Antibody substitutions against a DUF3791 domain-containing protein from Bacteroidales

Target: MSRDNDISYFVSFCIEQYKKAKGMDGAETASLFFSSGVASYLADNFDVLHTQSRQWLIEEIEAKIEGRESR

Starting antibody Fv, with each chain numbered sequentially: VH: EVQLVESGGGLVQPGGSLRLSCAASGFSISDYAIHWVRQAPGKGLEWVASIVPLIGYSSYADSVKGRFTISADTSKNTAYLQMNSLRAEDTAVYYCARQRYSDRGGPLGIYFEYWGQGTLVTVSS VL: DIQMTQSPSSLSASVGDRVTITCRASQSISNYLAWYQQKPGKAPKLLIYSASRLDSGVPSRFSGSRSGTDFTLTISSLQPEDFATYYCQQGPGASLTFGQGTKVEIK

Predicted starting complex, target first:
């Protein structure tokens, strides 16, 4: 029921979906999300992101990882 | 072809209950957010509630919080709005809508691209 | 909640007129703004999303723009089928809000 619980679940959902899409290990995926800043991005923008499609989220996450890595 | 069909509207007394249905076709509601938007006679549009079945998330306008419950039955590809403790000000045409989903690199936001034709709820003694 | 103040509430115009409708958000909403057209007895129809992008099949005479928290819908040359009520809507926050509507009438 809390907003923080909803946000945490959403971030975990995105990690799982990205893991499956990229054939990655779970710990590897979680580490990447936190080191790249994607986890914070998802949490900070929950209100506009949580209704997006699975495929859109995977593509958005990928783009953020690529931008983060180049900096 | 995406279609949404609302049903279950009617006349109900204040304090009563009513359940609206939004039958979806052309897509699976398990993959898309579904929204309820209402319009009182001669008035503007008001968002009521949303459900995101993909993540099990629901949200409500303050005016209906605690009285209305949005739900989805993915096996019937149908969303529901259970309305309890109805008041005269709940009188409206109730629309269900599905938001536009962006392609890769598309803009963010919640924009209602698909709408049903609405179902009228009248709360009157 | 973010309040959307839409103006005017109604206007009369002739076919061929340029029509401008505005919405002001009570706080920044980035480009998270849609415009809808609604005809009597019908559901709303999405015209513009992300402040300025036309939905599929919407005629090019419709355009949207943003300046800060001020958003504008413009119809460059009003057609008979454009007589309707228009609503803006925002959705970047926890709730979604609509403007009060602008009724465009034949004169």
């Amino acid at each position: 029921m809390s907003r923080d619980n909803d946000i945490s679940y959403f971030v975990s959902f995105c990690i799982e979906q990205y893991k499956k899409a990229k054939g990655m290990d779970g710990a590897e995926t979680a580490s990447l999300f936190f080191s790249s800043g994607v986890a914070s991005y998802l949490a900070d923008n929950f209100d506009v992101l949580h209704t997006q499609s699975r495929q859109w989220l995977i593509e958005e996450i990928e783009a953020k990882i690529e931008g983060r890595e180049s900096r | 072809e995406v279609q949404l069909v609302e049903s279950g509207g009617g006349l109900v007394q204040p304090g009563g209950s009513l359940r609206l249905s939004c039958a979806a076709s052309g897509f699976s509601i398990s993959d898309y957010a579904i929204h309820w938007v209402r319009q009182a006679p001669g008035k503007g549009l008001e968002w009521v509630a949303s459900i995101v079945p993909l993540i099990g998330y629901s949200s409500y306008a303050d005016s209906v919080k605690g009285r209305f419950t949005i739900s989805a039955d993915t096996s019937k590809n149908t969303a529901y709005l259970q309305m309890n403790s109805l008041r005269a000000e709940d009188t409206a045409v109730y629309y269900c809508a599905r938001q536009r989903y962006s392609d890769r690199g598309g803009p963010l936001g919640i924009y209602f691209e698909y709408w049903g034709q609405g179902t009228l709820v009248t709360v009157s003694s | 909640d973010i309040q959307m103040t839409q103006s005017p509430s109604s206007l009369s115009a002739s076919v061929g007129d340029r029509v401008t409708i505005t919405c002001r958000a009570s706080q920044s909403i980035s480009n998270y703004l849609a415009w809808y057209q609604q005809k009597p007895g019908k559901a709303p129809k999405l015209l513009i999303y992300s402040a300025s992008r036309l939905d599929s099949g919407v005629p090019s005479r419709f355009s949207g723009s943003r300046s800060g928290t001020d958003f504008t819908l413009t119809i460059s040359s009003l057609q008979p089928e454009d007589f309707a009520t228009y609503y803006c809507q925002q959705g970047p926050g926890a709730s979604l809000t609509f403007g009060q509507g602008t009724k465009v009438e034949i004169k």

All structures and effects on binding are computed, not measured.

1. The starting design is the first template. Its heavy-chain Gly106, in CDR-H3, grazes the target's Trp56. Is G106S predicted to bind more strongly, more weakly or about the same? About the same. Serine finds no lasting contact, so its hydroxyl apparently adds little here.

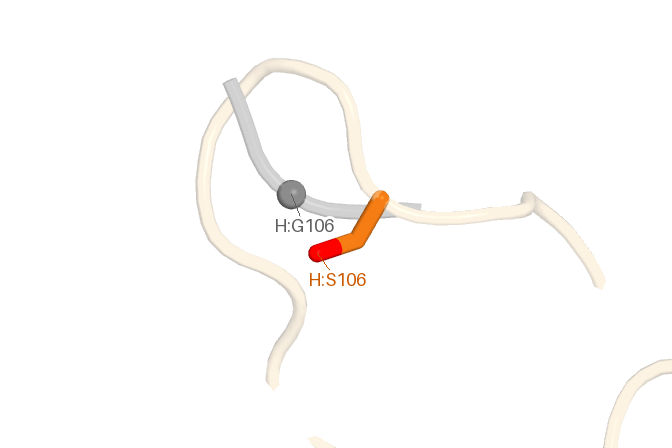
Heavy-chain G106S, with the old side chain gray, the new one orange and no target residue (blue in these close-ups) near enough to draw. Each close-up shows one of several predicted models, with close polar atoms joined by dashes; the text follows the consensus of the predictions, so the two can differ.

2. Heavy-chain Gly109, in CDR-H3, brushes the target's Gln52. Would G109I make predicted binding better or worse? Neither. Isoleucine only skims the target's Val48. Other loop residues gain contacts, while heavy-chain Ile55 and light-chain Tyr32 lose some, so the changes may cancel.

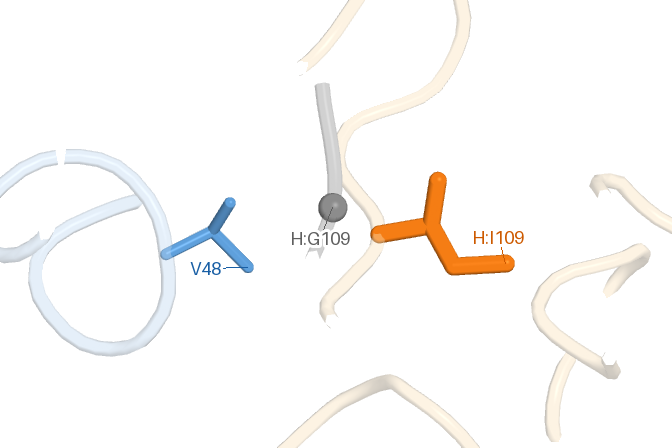
Heavy-chain G109I beside the target's Val48.

3. Heavy-chain Ser102, in CDR-H3, lightly touches the target's Trp56. True or false: S102G boosts predicted affinity. False; it stays level. Glycine hydrogen-bonds through its backbone to the target's Gln52 and Trp56, which suggests that the side chain is dispensable in this template.

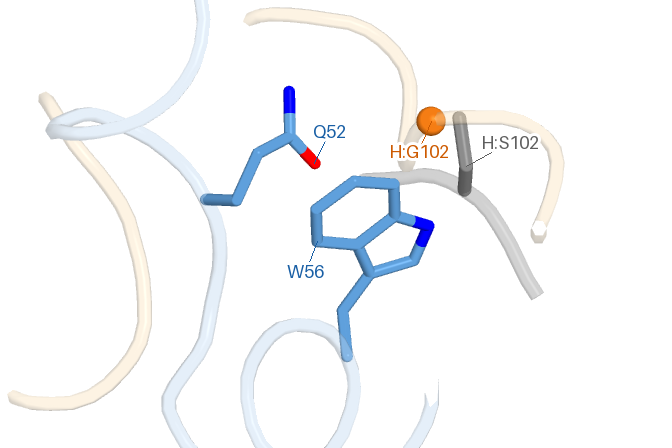
Heavy-chain S102G with the target's Gln52 and Trp56.

4. Heavy-chain Gln99, in CDR-H3, rests against the target's Thr51 and hydrogen-bonds to it. True or false: Q99L would outperform the template in predicted binding. False; it underperforms. The complex cannot be modelled reliably. Leucine has similar bulk but no polar group, so the missing hydrogen bond is a likely cause.

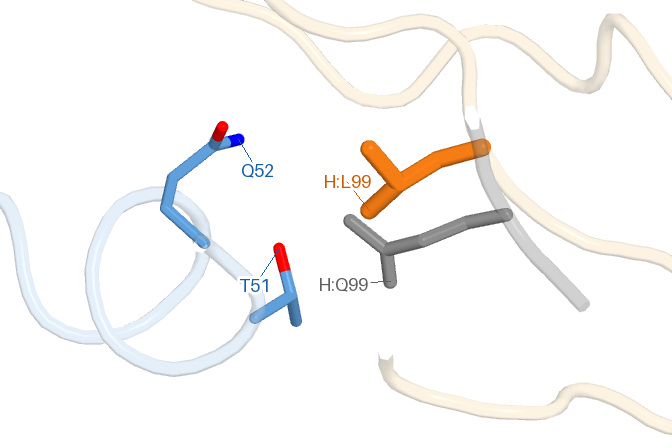
Heavy-chain Q99L with the target's Thr51 and Gln52.

5. Heavy-chain Tyr57, in CDR-H2, lies against the target's Asp6, Phe46 and His50. Does Y57I give a stronger predicted binder, a weaker one or no change? A stronger one, which becomes the template. Isoleucine keeps the same partners, so a compact hydrophobic group may fit better than the ring. Heavy-chain Leu108 and Ile110 also gain contacts with the target's Gln52 and Val48, respectively, though some packing elsewhere is lost.

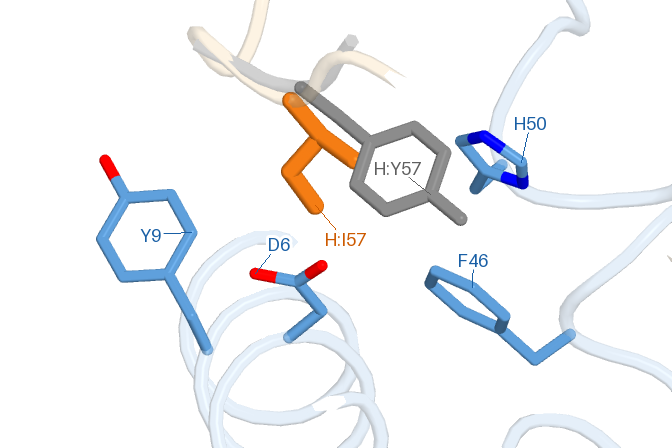
Heavy-chain Y57I with the target's Asp6, Tyr9, Phe46 and His50.

6. Heavy-chain Ile55, in CDR-H2, sits against the target's Phe13 and His50. Would I55F help or hurt modelled binding? It hurts. Phenylalanine keeps both partners and also reaches the target's Tyr9 and Phe10, so the contacts do not explain the loss. Touching more aromatic residues need not mean fitting them better.

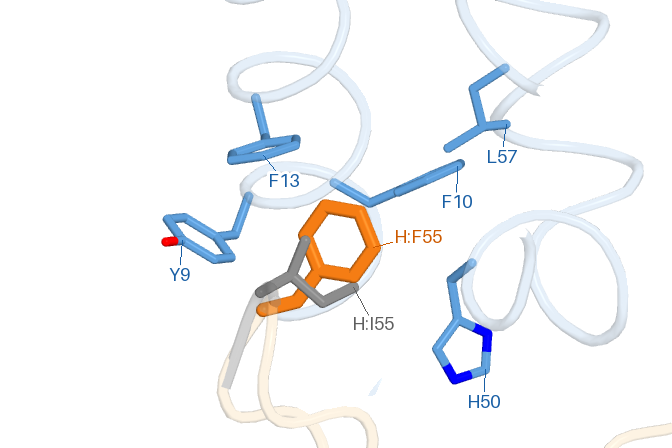
Heavy-chain I55F among the target's Tyr9, Phe10, Phe13 and His50.

7. Heavy-chain Gly106 still grazes the target's Trp56 in the Y57I template. True or false: G106S raises predicted affinity in this setting. False; it stays level. Serine again has no steady partner. Heavy-chain Tyr101 and Asp103 gain hydrogen bonds to the target's Ser53 and Trp56, respectively, while Ile110 leaves the target's Val48, with no evident net benefit.

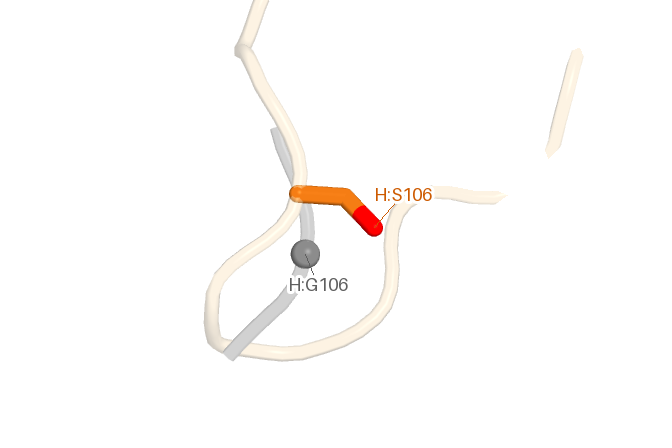
Heavy-chain G106S, with no target residue close enough to show.

8. Heavy-chain Ala33, in CDR-H1, nestles against the target's Thr51. True or false: A33L is expected to bind better than the template. False; it falls far behind. No dependable binding arrangement emerges. The space that holds alanine's methyl group is probably too tight for leucine.

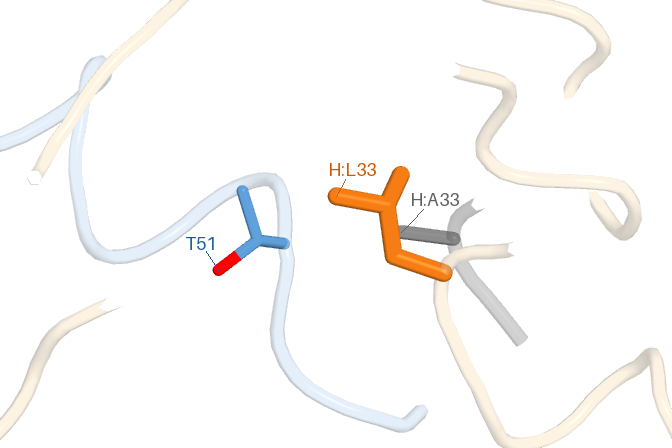
Heavy-chain A33L beside the target's Thr51.

9. Heavy-chain Leu54, in CDR-H2, contacts the target's Phe13 and Arg54. Is L54K predicted to be stronger, weaker or unchanged in binding? Much weaker. Its placement on the target is uncertain, but lysine would plausibly spoil the hydrophobic contact with that phenylalanine and bring a positive charge close to the arginine.

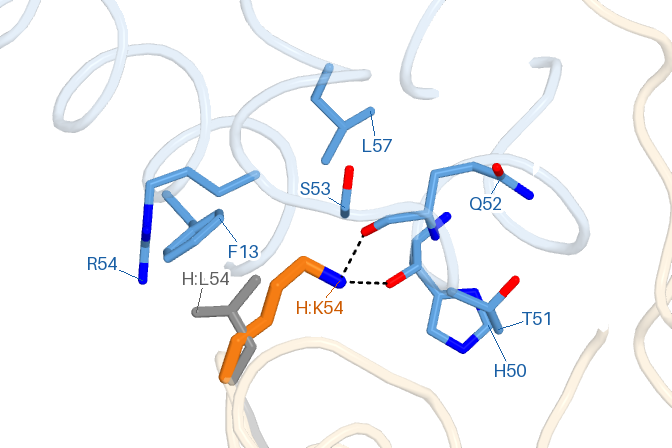
Heavy-chain L54K with target residues including Phe13 and Arg54.

10. Heavy-chain Val52, in CDR-H2, presses against the target's His50 and Thr51. Would V52I make predicted binding better or worse? Far worse. Isoleucine keeps both partners, but heavy-chain Ile110 loses the target's Val48, and heavy-chain Arg104 approaches the like-charged target Arg68. One extra carbon at a snug site may be enough to shift the interface.

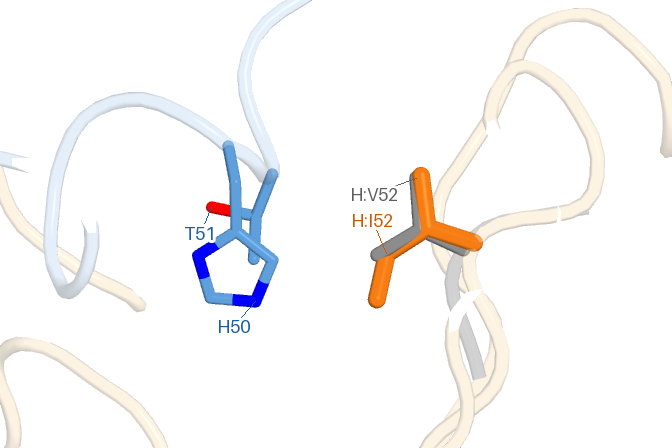
Heavy-chain V52I with the target's His50 and Thr51.

11. Heavy-chain Ala33 meets the target's Thr51 with only a methyl group. True or false: A33Y increases computed affinity. False; it drops sharply. As with leucine, no trustworthy complex is modelled. Aliphatic and aromatic replacements both fare badly, which points to size as the problem.

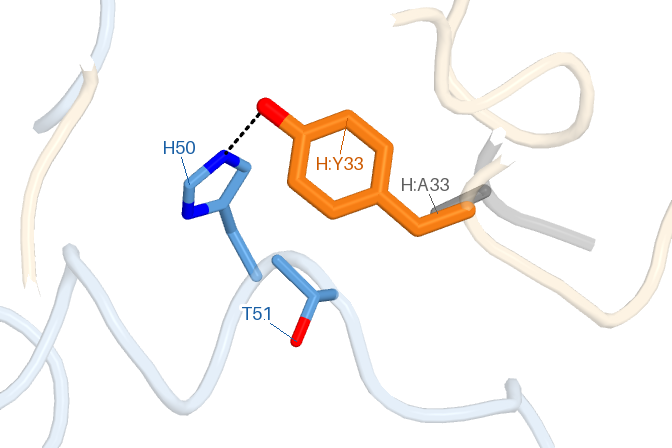
Heavy-chain A33Y near the target's His50 and Thr51.

12. The template retains heavy-chain Val52 against the target's His50 and Thr51. True or false: V52K would beat it in predicted binding. False; it does far worse. The binding geometry is unresolved. Lysine's charge may be hard to bury, but since uncharged isoleucine also does badly, crowding is the simpler shared explanation.

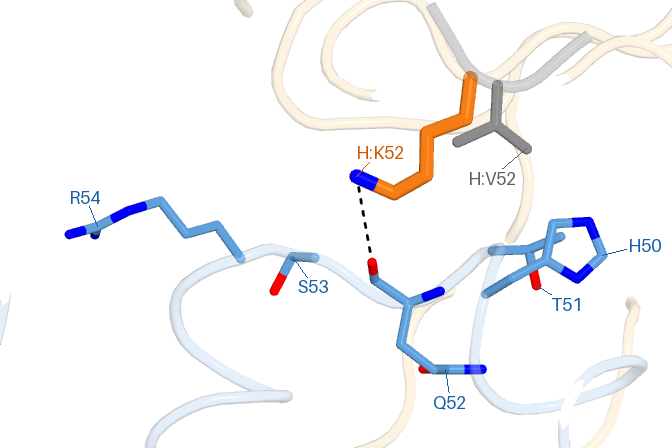
Heavy-chain V52K with target residues including His50 and Thr51.

13. Heavy-chain Leu108, in CDR-H3, lies among the target's Val48, Leu49, Gln52 and Trp56. Does L108N strengthen, weaken or preserve predicted binding? It weakens it. Asparagine retains only a glancing contact with that valine. A polar amide is probably a poor match for this largely hydrophobic patch.

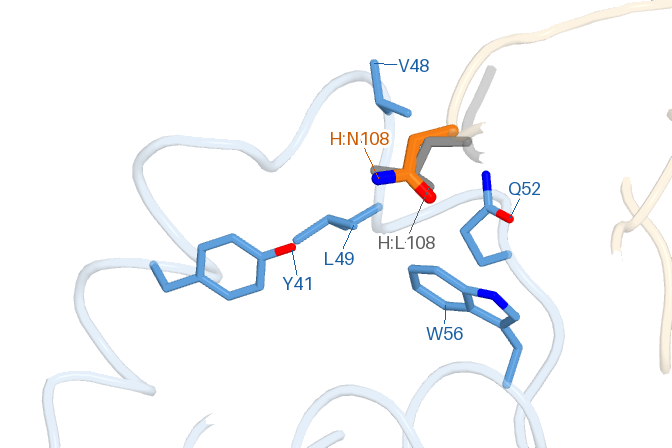
Heavy-chain L108N with the target's Tyr41, Val48, Leu49, Gln52 and Trp56.

14. Heavy-chain Tyr101, in CDR-H3, leans on the target's Ser53. Would Y101E be better or worse for modelled binding? Better, and it joins Y57I in the template. Glutamate itself only brushes that serine, but heavy-chain Arg104 gains a salt bridge to the target's Glu59. The benefit may therefore be indirect, arising from how the loop settles.

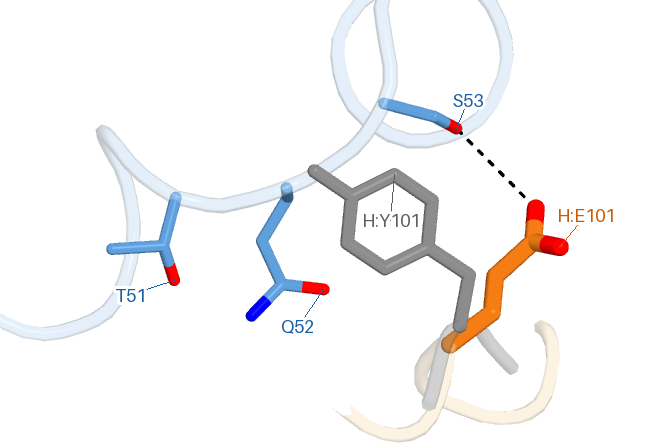
Heavy-chain Y101E with the target's Thr51, Gln52 and Ser53.

15. Heavy-chain Ile57 contacts the target's Asp6, Phe46 and His50. True or false: I57E boosts predicted affinity. False; it falls steeply. Glutamate hydrogen-bonds to the histidine, but loses the phenylalanine and puts a negative charge near the aspartate. Repulsion and lost hydrophobic packing probably outweigh the new bond.

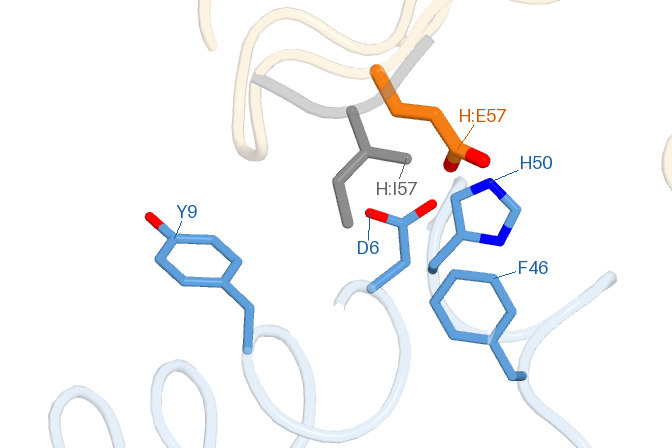
Heavy-chain I57E with the target's Asp6, Tyr9, Phe46 and His50.

16. Heavy-chain Leu108 now touches the target's Val48, Leu49 and Trp56. True or false: L108P is predicted to outperform the template. True, and the substitution is carried forward. Proline keeps those partners and adds the target's Gln52. Hydrogen bonds also appear from heavy-chain Gln99 to the target's Thr51 backbone, and from the heavy-chain Gly109 backbone to the target's Gln52. Unlike asparagine, proline preserves a nonpolar surface, and its ring may hold the loop in a useful shape.

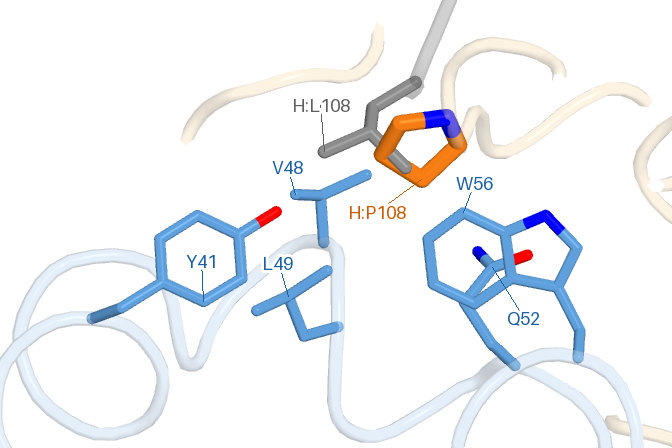
Heavy-chain L108P with the target's Tyr41, Val48, Leu49, Gln52 and Trp56.

17. Light-chain Tyr32, in CDR-L1, skims the target's Val48. Is Y32R a stronger predicted binder, a weaker one or about equal? About equal, so tyrosine stays. Arginine makes fuller contact with the valine but gains no charged partner, and this position seems to contribute little.

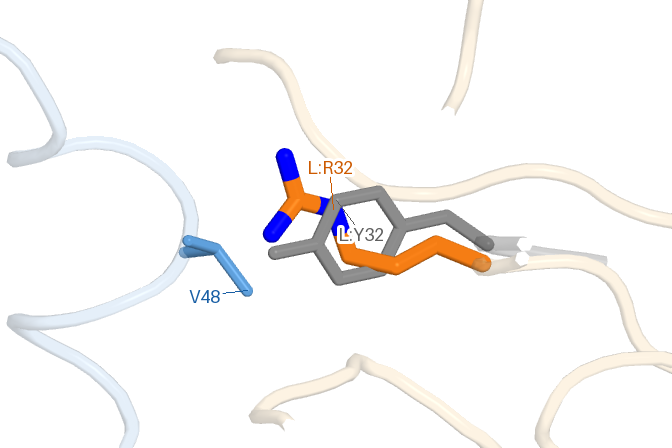
Light-chain Y32R beside the target's Val48.

The best design carries heavy-chain Y57I/Y101E/L108P. It is predicted to bind far better than the starting antibody, with a confidently modelled interface.

Its sequence: VH: EVQLVESGGGLVQPGGSLRLSCAASGFSISDYAIHWVRQAPGKGLEWVASIVPLIGISSYADSVKGRFTISADTSKNTAYLQMNSLRAEDTAVYYCARQRESDRGGPPGIYFEYWGQGTLVTVSS VL: DIQMTQSPSSLSASVGDRVTITCRASQSISNYLAWYQQKPGKAPKLLIYSASRLDSGVPSRFSGSRSGTDFTLTISSLQPEDFATYYCQQGPGASLTFGQGTKVEIK

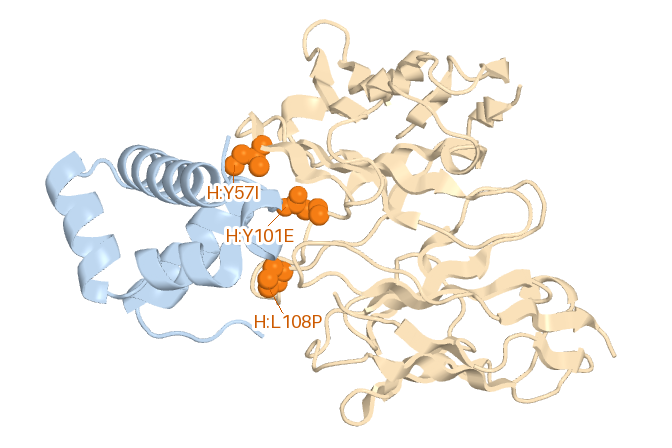
The whole final complex, with the target pale blue, the antibody pale orange and the side chains that differ from the start as orange spheres.

The predictions favor an interface carried by heavy-chain CDR-H2 and CDR-H3. In CDR-H2, they favor closely fitted aliphatic side chains: Val52 at the target's Thr51, Leu54 at its Phe13 and Arg54, Ile55 at its Tyr9, Phe13 and His50, and Ile57 at its Asp6, Phe46 and His50. Heavy-chain Ala33 is best kept small.

In CDR-H3, they favor nonpolar Pro108 against the target's Val48, Leu49, Gln52 and Trp56, supported by polar contacts. In the final model, heavy-chain Gln99 hydrogen-bonds to the target's Thr51, heavy-chain Glu101 hydrogen-bonds to its Ser53, and heavy-chain Arg104 forms a salt bridge with its Glu59.

In the heavy chain, the predictions argue against extra bulk at 33, 52 and 55, lysine at 54, glutamate at 57, leucine at 99 and asparagine at 108. The substitutions tried at heavy-chain 102, 106 and 109 and light-chain 32 make little predicted difference.